Mutational analysis of an antibody Fv against a LuxR-family regulatory protein

The target was a LuxR-family regulatory protein from Actinomycetes, possibly a single domain of it: MHLVAAGSAMRHPSAARRLIDRYHRAGQPQATAARTRIERLTPRERDVLTLLARGDTNADIAARLGMRESTVKAHASRILATLDVTNRVQATLLARDAGLN

The starting Fv comprised a heavy chain (HC) and a light chain (LC): VH: QVQLQESGPGLVKPSQTLSLTCTVSGGSINDDYGQWSWIRQPPGKGLEWIGVIYVILTPKYSPSLKSRVSISWDTSKNQFSLKLSSVTPADTAVYYCARIGDDFKSPAFGYWGQGTMVTVSS VL: QSALTQPPSVSGTPGQSVTISCAGANNDIGDSDNLSWYQQLPGTAPKLMIYKVSERPSGIPDRFSGSKSGNTASLTISGLQAEDEADYYCASNDDDTPTVFGTGTKLTVL

This is the structural model for those sequences.
């Protein structure tokens, strides 16, 4: 682990811990596997996943991307199938494991 | 309150890369949901969308320009930029930068720069 | 997605109403609320007049109104004034394609 902590980070250990936690998460086998699974998605599906993982509703995603809500719902269903997960919570956790947000 | 201003050369020679910058004031370009676009208008003709860049999402480009265009940003200068490679006289246009406003709940261009004329000529 | 078709020109006299149409292909407009209208005065940047088919941004007079029926959107300008003379563009998104602008309409106030 070679993220250099600034002097102020050593004075504030919670900042250094957050950097260390992010580094460990990014290098974990789970993060590599999650990124590999997300690579199967189309660019549009990745955009939808990114927004739903941040807590946007289907209506919010539709508005932001200029899509119909029914199209967002279809993309969300296809994302779950492609990622081999069963629900939005699992998709969100996978996205966070991959560092997508 | 968001204001946009284009800058860059007004004359570019064929085969060169057109490079324009949009300076944003009255708001931060590093807004996770911000959508920052380039649009052009050849003299006497209509508006043509070029592309959009986001902080957290995949950029999108016009299919007709995708092979020659990139949009990038520099948060330290609160700017985003257009590069269009291998230009020809057909790329002569007024170039606008614009922002889609999240407060509209729609991808509508609520904020526009004044536009800058770029002529591609020998 | 195809360009949105607008009449090349429309005209009216002060105080009258005019309507500018915007027609999409394959029911693209009928299935979507992502339709906006822009006014472009000579030598200036476009200005957003209507978004989400019929919503007005703050500061846009209510004599500008938008609607859609089937695969055609309409901008109606009532109480026509000389300063309304401009080019008008609609714009819409496809679900998977970039923003598409209409072909543009020159409004002349006689």
């Amino acid at each position: 682990m070679h993220l250099v902590a600034a002097g102020s980070a050593m004075r504030h250990p919670s900042a250094a811990r957050r950097l260390i936690d992010r580094y460990h998460r990014a290098g974990q086998p789970q993060a590599t596997a999650a990124r590999t699974r997300i690579e199967r998605l189309t660019p549009r599906e990745r955009d939808v996943l990114t927004l739903l993982a941040r807590g946007d509703t289907n209506a919010d995603i539709a508005a932001r991307l200029g899509m119909r809500e029914s199209t967002v719902k279809a993309h969300a269903s296809r994302i779950l199938a492609t990622l081999d997960v069963t629900n939005r919570v699992q998709a969100t956790l996978l996205a966070r494991d991959a560092g997508l947000n | 309150q968001v204001q946009l201003q284009e800058s860059g050369p007004g004359l570019v020679k064929p085969s060169q890369t057109l490079s324009l910058t949009c300076t944003v004031s009255g708001g931060s370009i590093n807004d996770d949901y911000g959508q920052w676009s380039w649009i052009r208008q050849p003299p006497g003709k209509g508006l043509e969308w070029i592309g959009v860049i986001y902080v957290i999402l995949t950029p999108k480009y016009s299919p007709s320009l995708k092979s020659r265009v990139s949009i990038s940003w520099d948060t330290s200068k609160n700017q985003f930029s257009l590069k269009l490679s291998s230009v020809t006289p057909a790329d002569t246009a007024v170039y606008y930068c614009a922002r889609i406003g999240d407060d509209f709940k729609s991808p509508a261009f609520g904020y526009w720069g004044q536009g800058t004329m770029v002529t591609v000529s020998s | 997605q195809s360009a949105l078709t607008q009449p090349p020109s429309v005209s009216g006299t002060p105080g009258q109403s005019v309507t500018i149409s915007c027609a999409g292909a394959n029911n693209d407009i009928g299935d979507s609320d992502n339709l906006s209208w822009y006014q472009q005065l000579p030598g200036t940047a476009p200005k957003l007049m209507i978004y989400k088919v019929s919503e007005r941004p703050s500061g846009i007079p209510d004599r500008f109104s938008g609607s859609k029926s089937g695969n055609t959107a309409s901008l109606t300008i009532s109480g026509l004034q000389a300063e309304d003379e401009a080019d008008y563009y609609c714009a819409s998104n496809d679900d998977d394609t970039p923003t598409v602008f209409g072909t543009g309409t020159k409004l002349t106030v006689l």

The site spanned the target's helical residues Pro43, Arg44, Asp47, Thr50, Leu51, Arg54, Asp60, Ala62 to Leu65 and Thr71, together with loop residues Gly66, Met67 and Arg68. Binder residues are prefixed HC or LC, target residues are unprefixed, and numbering is sequential along each chain. All structures and outcomes were model predictions rather than experimental results.

1. The HC Y54F/LC D96E mutant was predicted to bind more tightly than the starting design, which could not be placed reliably on the target. The mutations removed a hydroxyl from CDR-H2 and lengthened an acidic side chain in CDR-L3. Neither new residue made a consistent target contact, so the contacts did not explain the gain. Both were carried forward in the best design so far.

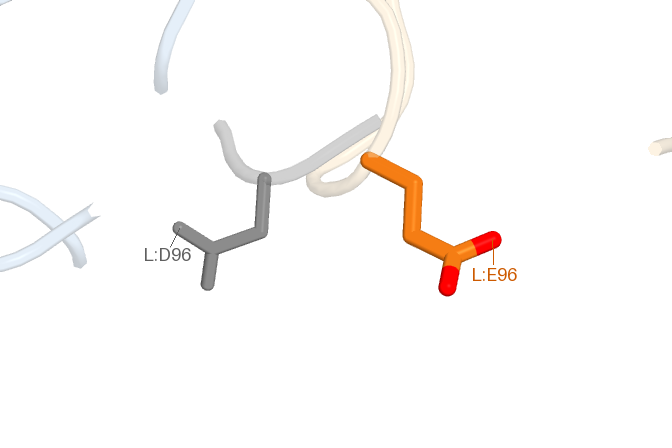
LC D96E, with the old side chain in gray overlaid on the new in orange, and no target residue (blue elsewhere) near enough to draw. The close-ups each come from a single predicted structure, whose polar contacts are dashed; the description keeps to bonds found in a majority of the models.

2. HC D32Y/HC S106A was modelled as strongly affinity-reducing. HC Asp32 in CDR-H1 had formed a salt bridge with Arg54, whereas HC Ser106 in CDR-H3 had only grazed Ala63. The mutant had no reliable pose. Loss of the charge pair was a likely cause, although this mutant could not separate the two changes.

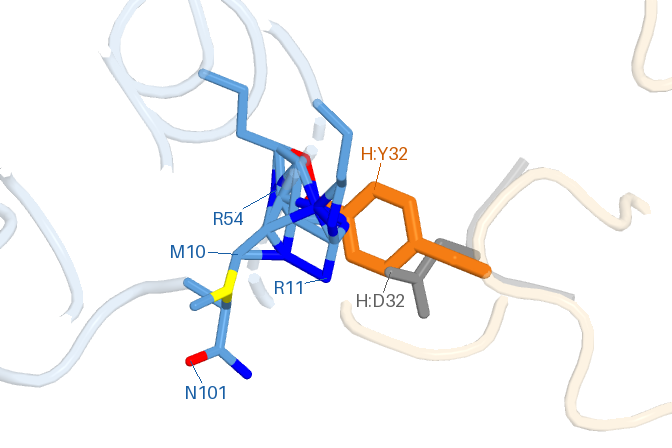
HC D32Y, overlaid on the earlier pose near Met10, Arg11 and Arg54.

3. Relative to the best design so far, HC D32Y/LC T97S made a far poorer predicted binder. No dependable complex emerged. LC Thr97 in CDR-L3 had made no lasting contact, so suspicion again fell on the loss of the salt bridge to Arg54.

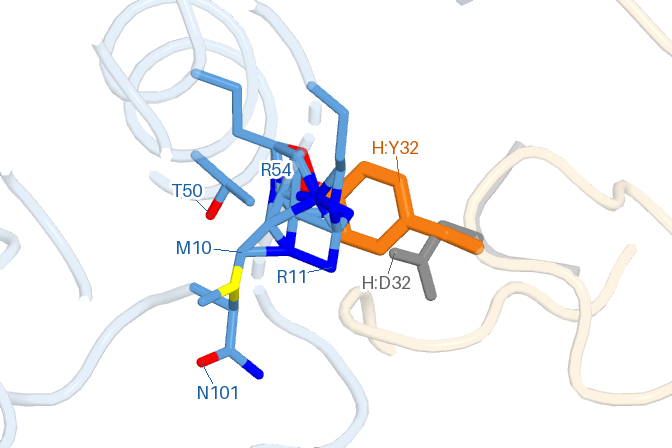
HC D32Y, overlaid on the earlier pose near Arg11, Thr50 and Arg54.

4. The modelled interface after LC S32N/LC T99W was plausibly as stable as before. The pose shifted, and a glancing contact between LC Ser32 in CDR-L1 and Met67 gave way to one between LC Asn32 and Arg68. Neither threonine nor tryptophan at LC position 99 engaged the target steadily. The mutations were not kept.

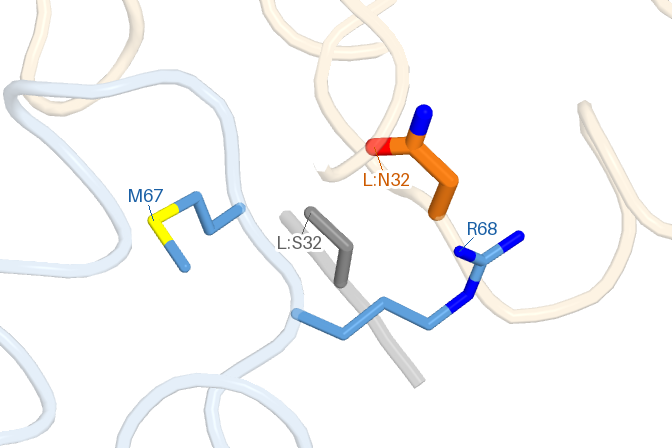
LC S32N beside Met67 and Arg68.

5. The HC V55I/LC N93G mutant was predicted to bind far less tightly than the best design so far. Its placement became uncertain, although HC Val55 had made no regular contact and LC Asn93 had merely brushed Gly66. These contacts explained little; extra bulk in CDR-H2 or glycine's flexibility in CDR-L3 may have altered a loop's shape.

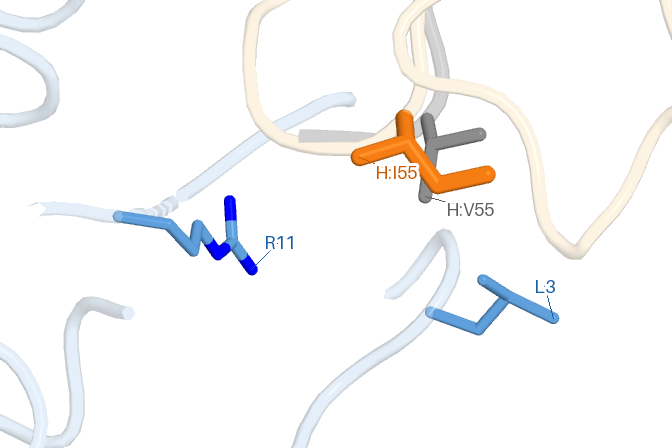
HC V55I, overlaid on the earlier pose near Leu3 and Arg11.

6. HC L57K/LC D94G was computed to reduce affinity sharply. HC Leu57 in CDR-H2 had rested against Asp47, Thr50 and Leu51, while LC Asp94 had lightly contacted Arg44 and Gly66. No convincing pose remained. Lysine's charge may have suited the leucine's partly nonpolar patch poorly, but the glycine could also have contributed.

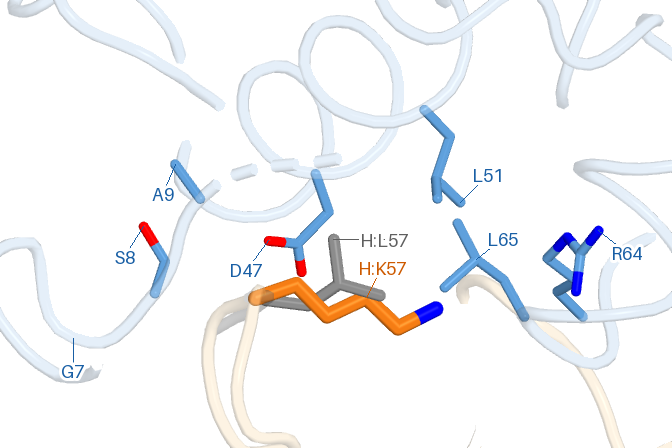
HC L57K, overlaid on the earlier pose near Asp47, Leu51 and Leu65.

7. HC D32Y alone made a far poorer predicted binder than the best design so far. The pose was again unresolved, showing that this mutation sufficed without its partners in mutants 2 and 3. A bulky, neutral tyrosine apparently could not replace the carboxylate paired with Arg54.

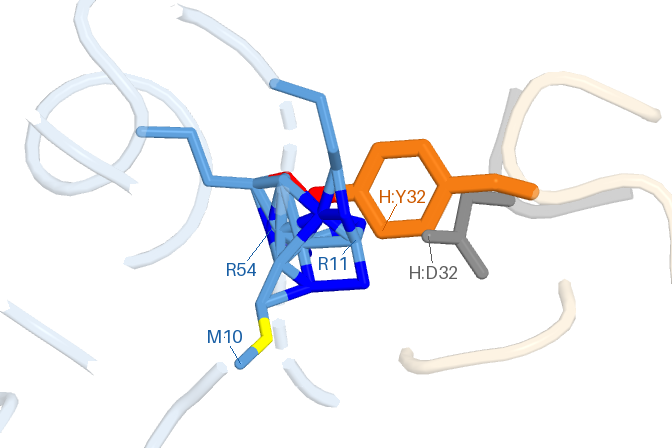
HC D32Y, overlaid on the earlier pose beside Met10, Arg11 and Arg54.

8. After HC I56A, the modelled interface was plausibly less stable. HC Ile56 in CDR-H2 had packed against Thr50 and Arg54, and the mutant could not be positioned with confidence. Alanine's single methyl group was probably too small to cover that surface.

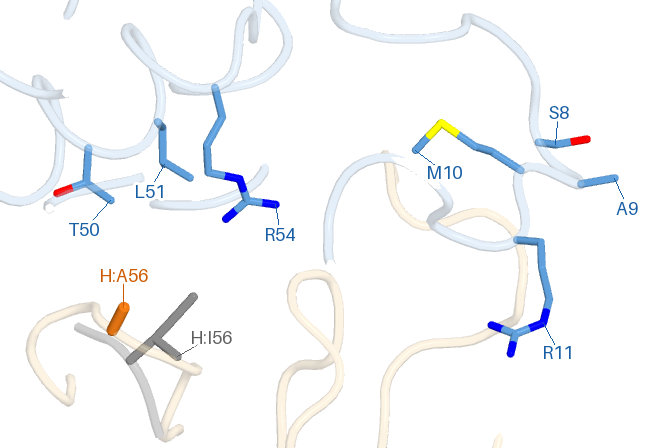
HC I56A beside Thr50, Leu51 and Arg54.

9. The HC Y33E/LC P98V mutant was predicted to bind far more tightly than the best design so far. In CDR-H1, HC Tyr33 had leaned on Arg64, whereas HC Glu33 formed a salt bridge with it. LC position 98 lacked a steady contact before and after, but the pose shifted and LC Thr97 gained a hydrogen bond to Arg44. The charge pair, a CDR-L3 freed from proline's constraint, or both may have helped. Both mutations were carried forward.

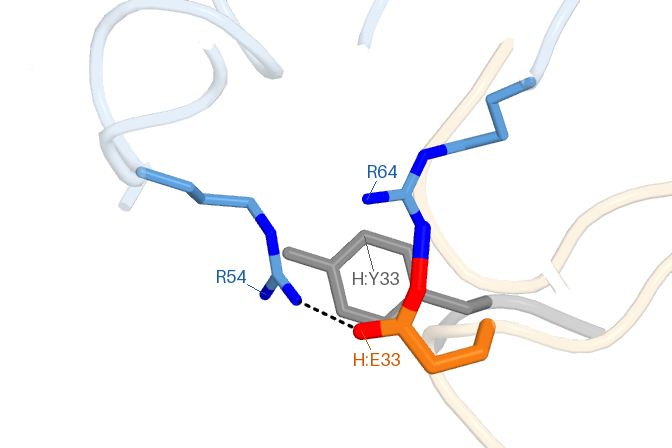
HC Y33E near Arg54 and Arg64, with the old binder overlaid on the new pose.

10. LC E96D, which restored the starting residue, was modelled as affinity-enhancing and was retained. LC Glu96 had scarcely reached Arg44; LC Asp96 formed a salt bridge with it and a backbone-to-backbone hydrogen bond with Gly66. LC Asp31 gained a salt bridge with Arg68, LC Asp95 packed against that arginine, and the backbones of LC Thr97 and Leu65 became hydrogen-bonded, although LC Asn34 lost its packing against Gly66. The shorter acid seemingly let CDR-L3 settle closer to the target.

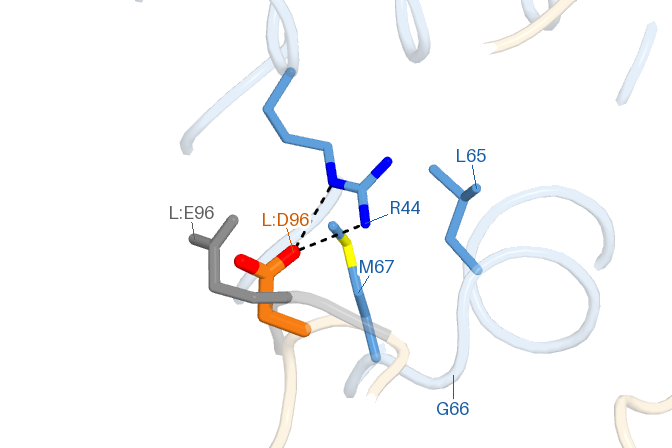
LC E96D beside Arg44, Leu65, Gly66 and Met67.

11. Relative to the best design so far, HC S106T/LC T97K gave a much poorer predicted binder. HC Ser106 had only skimmed Ala63, but LC Thr97 had hydrogen-bonded to Arg44 and to the backbones of Leu65 and Gly66. The mutant lacked a credible pose. A long, positive lysine near Arg44 probably disturbed this network, although its effect was not isolated.

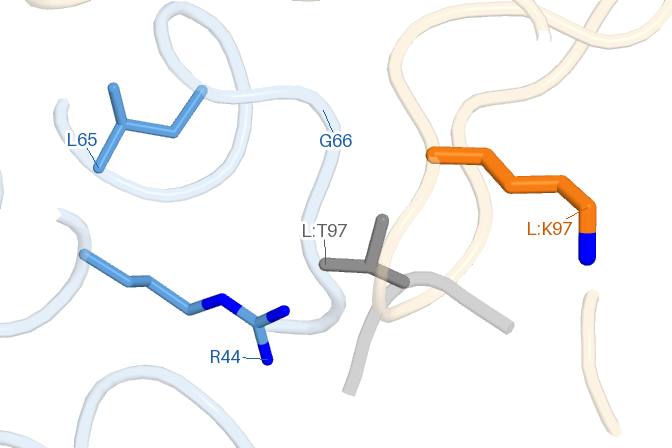
LC T97K beside Arg44, Leu65 and Gly66.

12. The computed interface after HC L57W/LC D95R was plausibly far less stable. No binding arrangement was well supported. Tryptophan may have crowded the patch at Asp47, Thr50 and Leu51. LC Asp95 had formed a salt bridge with Arg68 and hydrogen bonds to its backbone and to Thr71, so the charge reversal was an equally reasonable explanation.

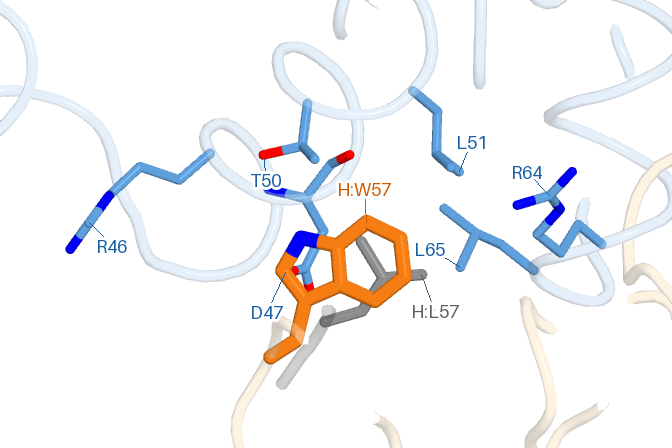
HC L57W, overlaid on the earlier pose near Asp47, Thr50 and Leu51.

13. The LC D31H/LC T97V mutant was expected to bind much less tightly than the best design so far. LC His31 in CDR-L1 still lay against Arg68 but lacked the salt bridge, and LC Val97 exchanged threonine's hydrogen bonds for packing against Leu65. In the shifted pose, LC Asp96 lost its backbone bond to Gly66 and HC Phe54 left Leu65. HC Thr58 gained packing against Asp47, and HC Lys60 left Arg44 to pair with Asp47, but these gains apparently did not compensate.

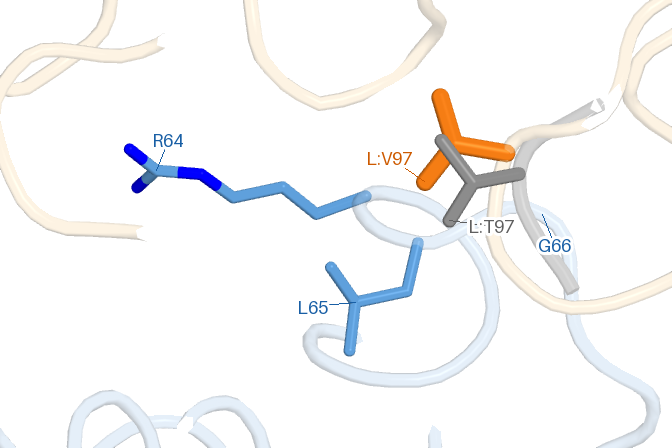
LC T97V near Arg64, Leu65 and Gly66, with the old binder overlaid on the new pose.

14. HC T58W was predicted to be affinity-reducing. Tryptophan kept this CDR-H2 position's backbone hydrogen bond to Asp47 and packed against Pro43 and Asp47, but the threonine side chain's bond to Asp47 was gone. LC Thr97 gained packing against Leu65, while it and LC Asp96 lost their backbone bonds to Gly66, and LC Asp31 lost its salt bridge with Arg68. Added packing seemed a poor exchange for these polar contacts.

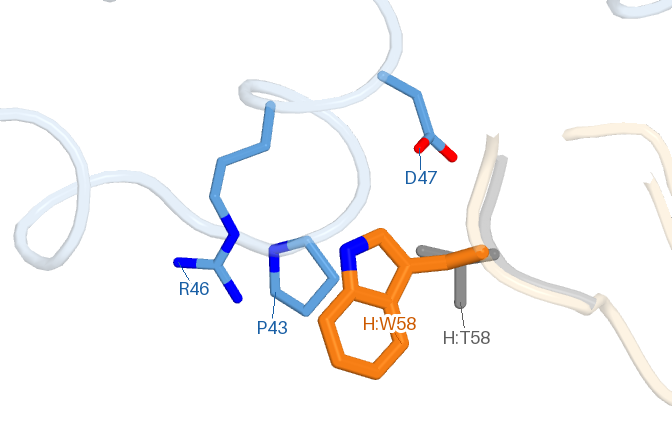
HC T58W beside Pro43, Arg46 and Asp47.

15. Compared with the best design so far, HC L57D/LC N93Q made a far poorer predicted binder. Its position on the target was undetermined. The aspartate would have put a negative charge near Asp47 and nonpolar Leu51, where leucine had packed, while glutamine may have upset the fit of LC Asn93 against Gly66.

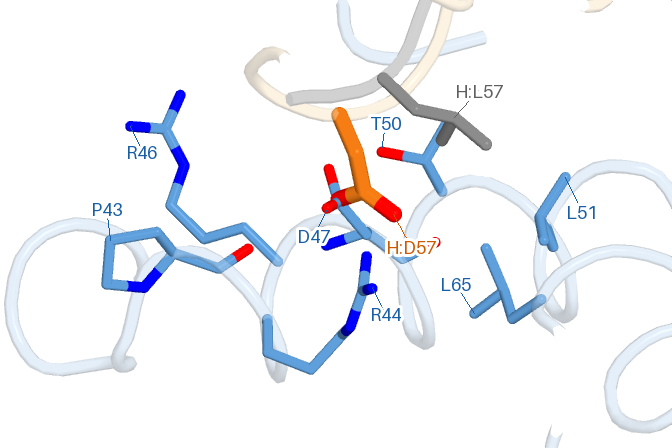
HC L57D, overlaid on the earlier pose near Asp47, Thr50 and Leu51.

The best design overall was mutant 10, which differed from the start by HC Y33E/HC Y54F/LC P98V. It was predicted to bind far better than the starting design, with moderate confidence in its interface.

Its sequence was: VH: QVQLQESGPGLVKPSQTLSLTCTVSGGSINDDEGQWSWIRQPPGKGLEWIGVIFVILTPKYSPSLKSRVSISWDTSKNQFSLKLSSVTPADTAVYYCARIGDDFKSPAFGYWGQGTMVTVSS VL: QSALTQPPSVSGTPGQSVTISCAGANNDIGDSDNLSWYQQLPGTAPKLMIYKVSERPSGIPDRFSGSKSGNTASLTISGLQAEDEADYYCASNDDDTVTVFGTGTKLTVL

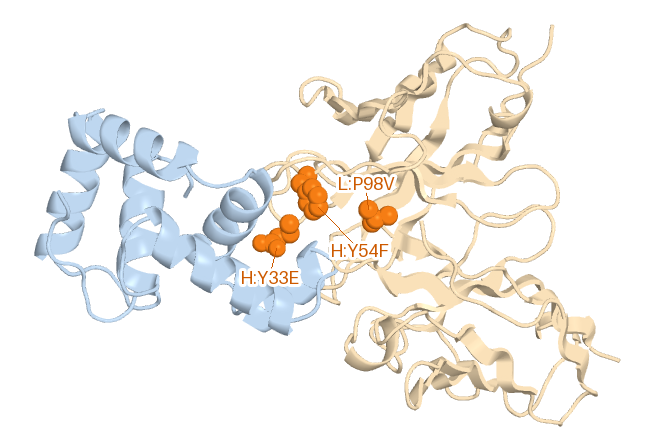
The final complex, with the target pale blue, the binder pale orange and side chains that differ from the start as orange spheres.

The predictions favored acidic side chains facing the target's arginines: HC Asp32 at Arg54, HC Glu33 at Arg64, LC Asp31 and LC Asp95 at Arg68, and LC Asp96, in preference to glutamate, at Arg44. They also favored nonpolar packing from CDR-H2, with HC Phe54 on Leu65, HC Ile56 on Arg54 and HC Leu57 on Asp47, Thr50 and Leu51. Small hydroxyl-bearing residues completed the pattern, HC Thr58 bonding to Asp47 and LC Thr97 to Arg44 and the backbone of Leu65 and Gly66.

The clearest changes to avoid were tyrosine at HC 32, truncation at HC 56 and tryptophan at HC 58, each disfavored on its own. Charged or very bulky residues at HC 57, loss of the LC acids facing Arg68, replacement of LC Asn93, and lysine or valine at LC 97 were also disfavored, although that evidence came only from paired mutations.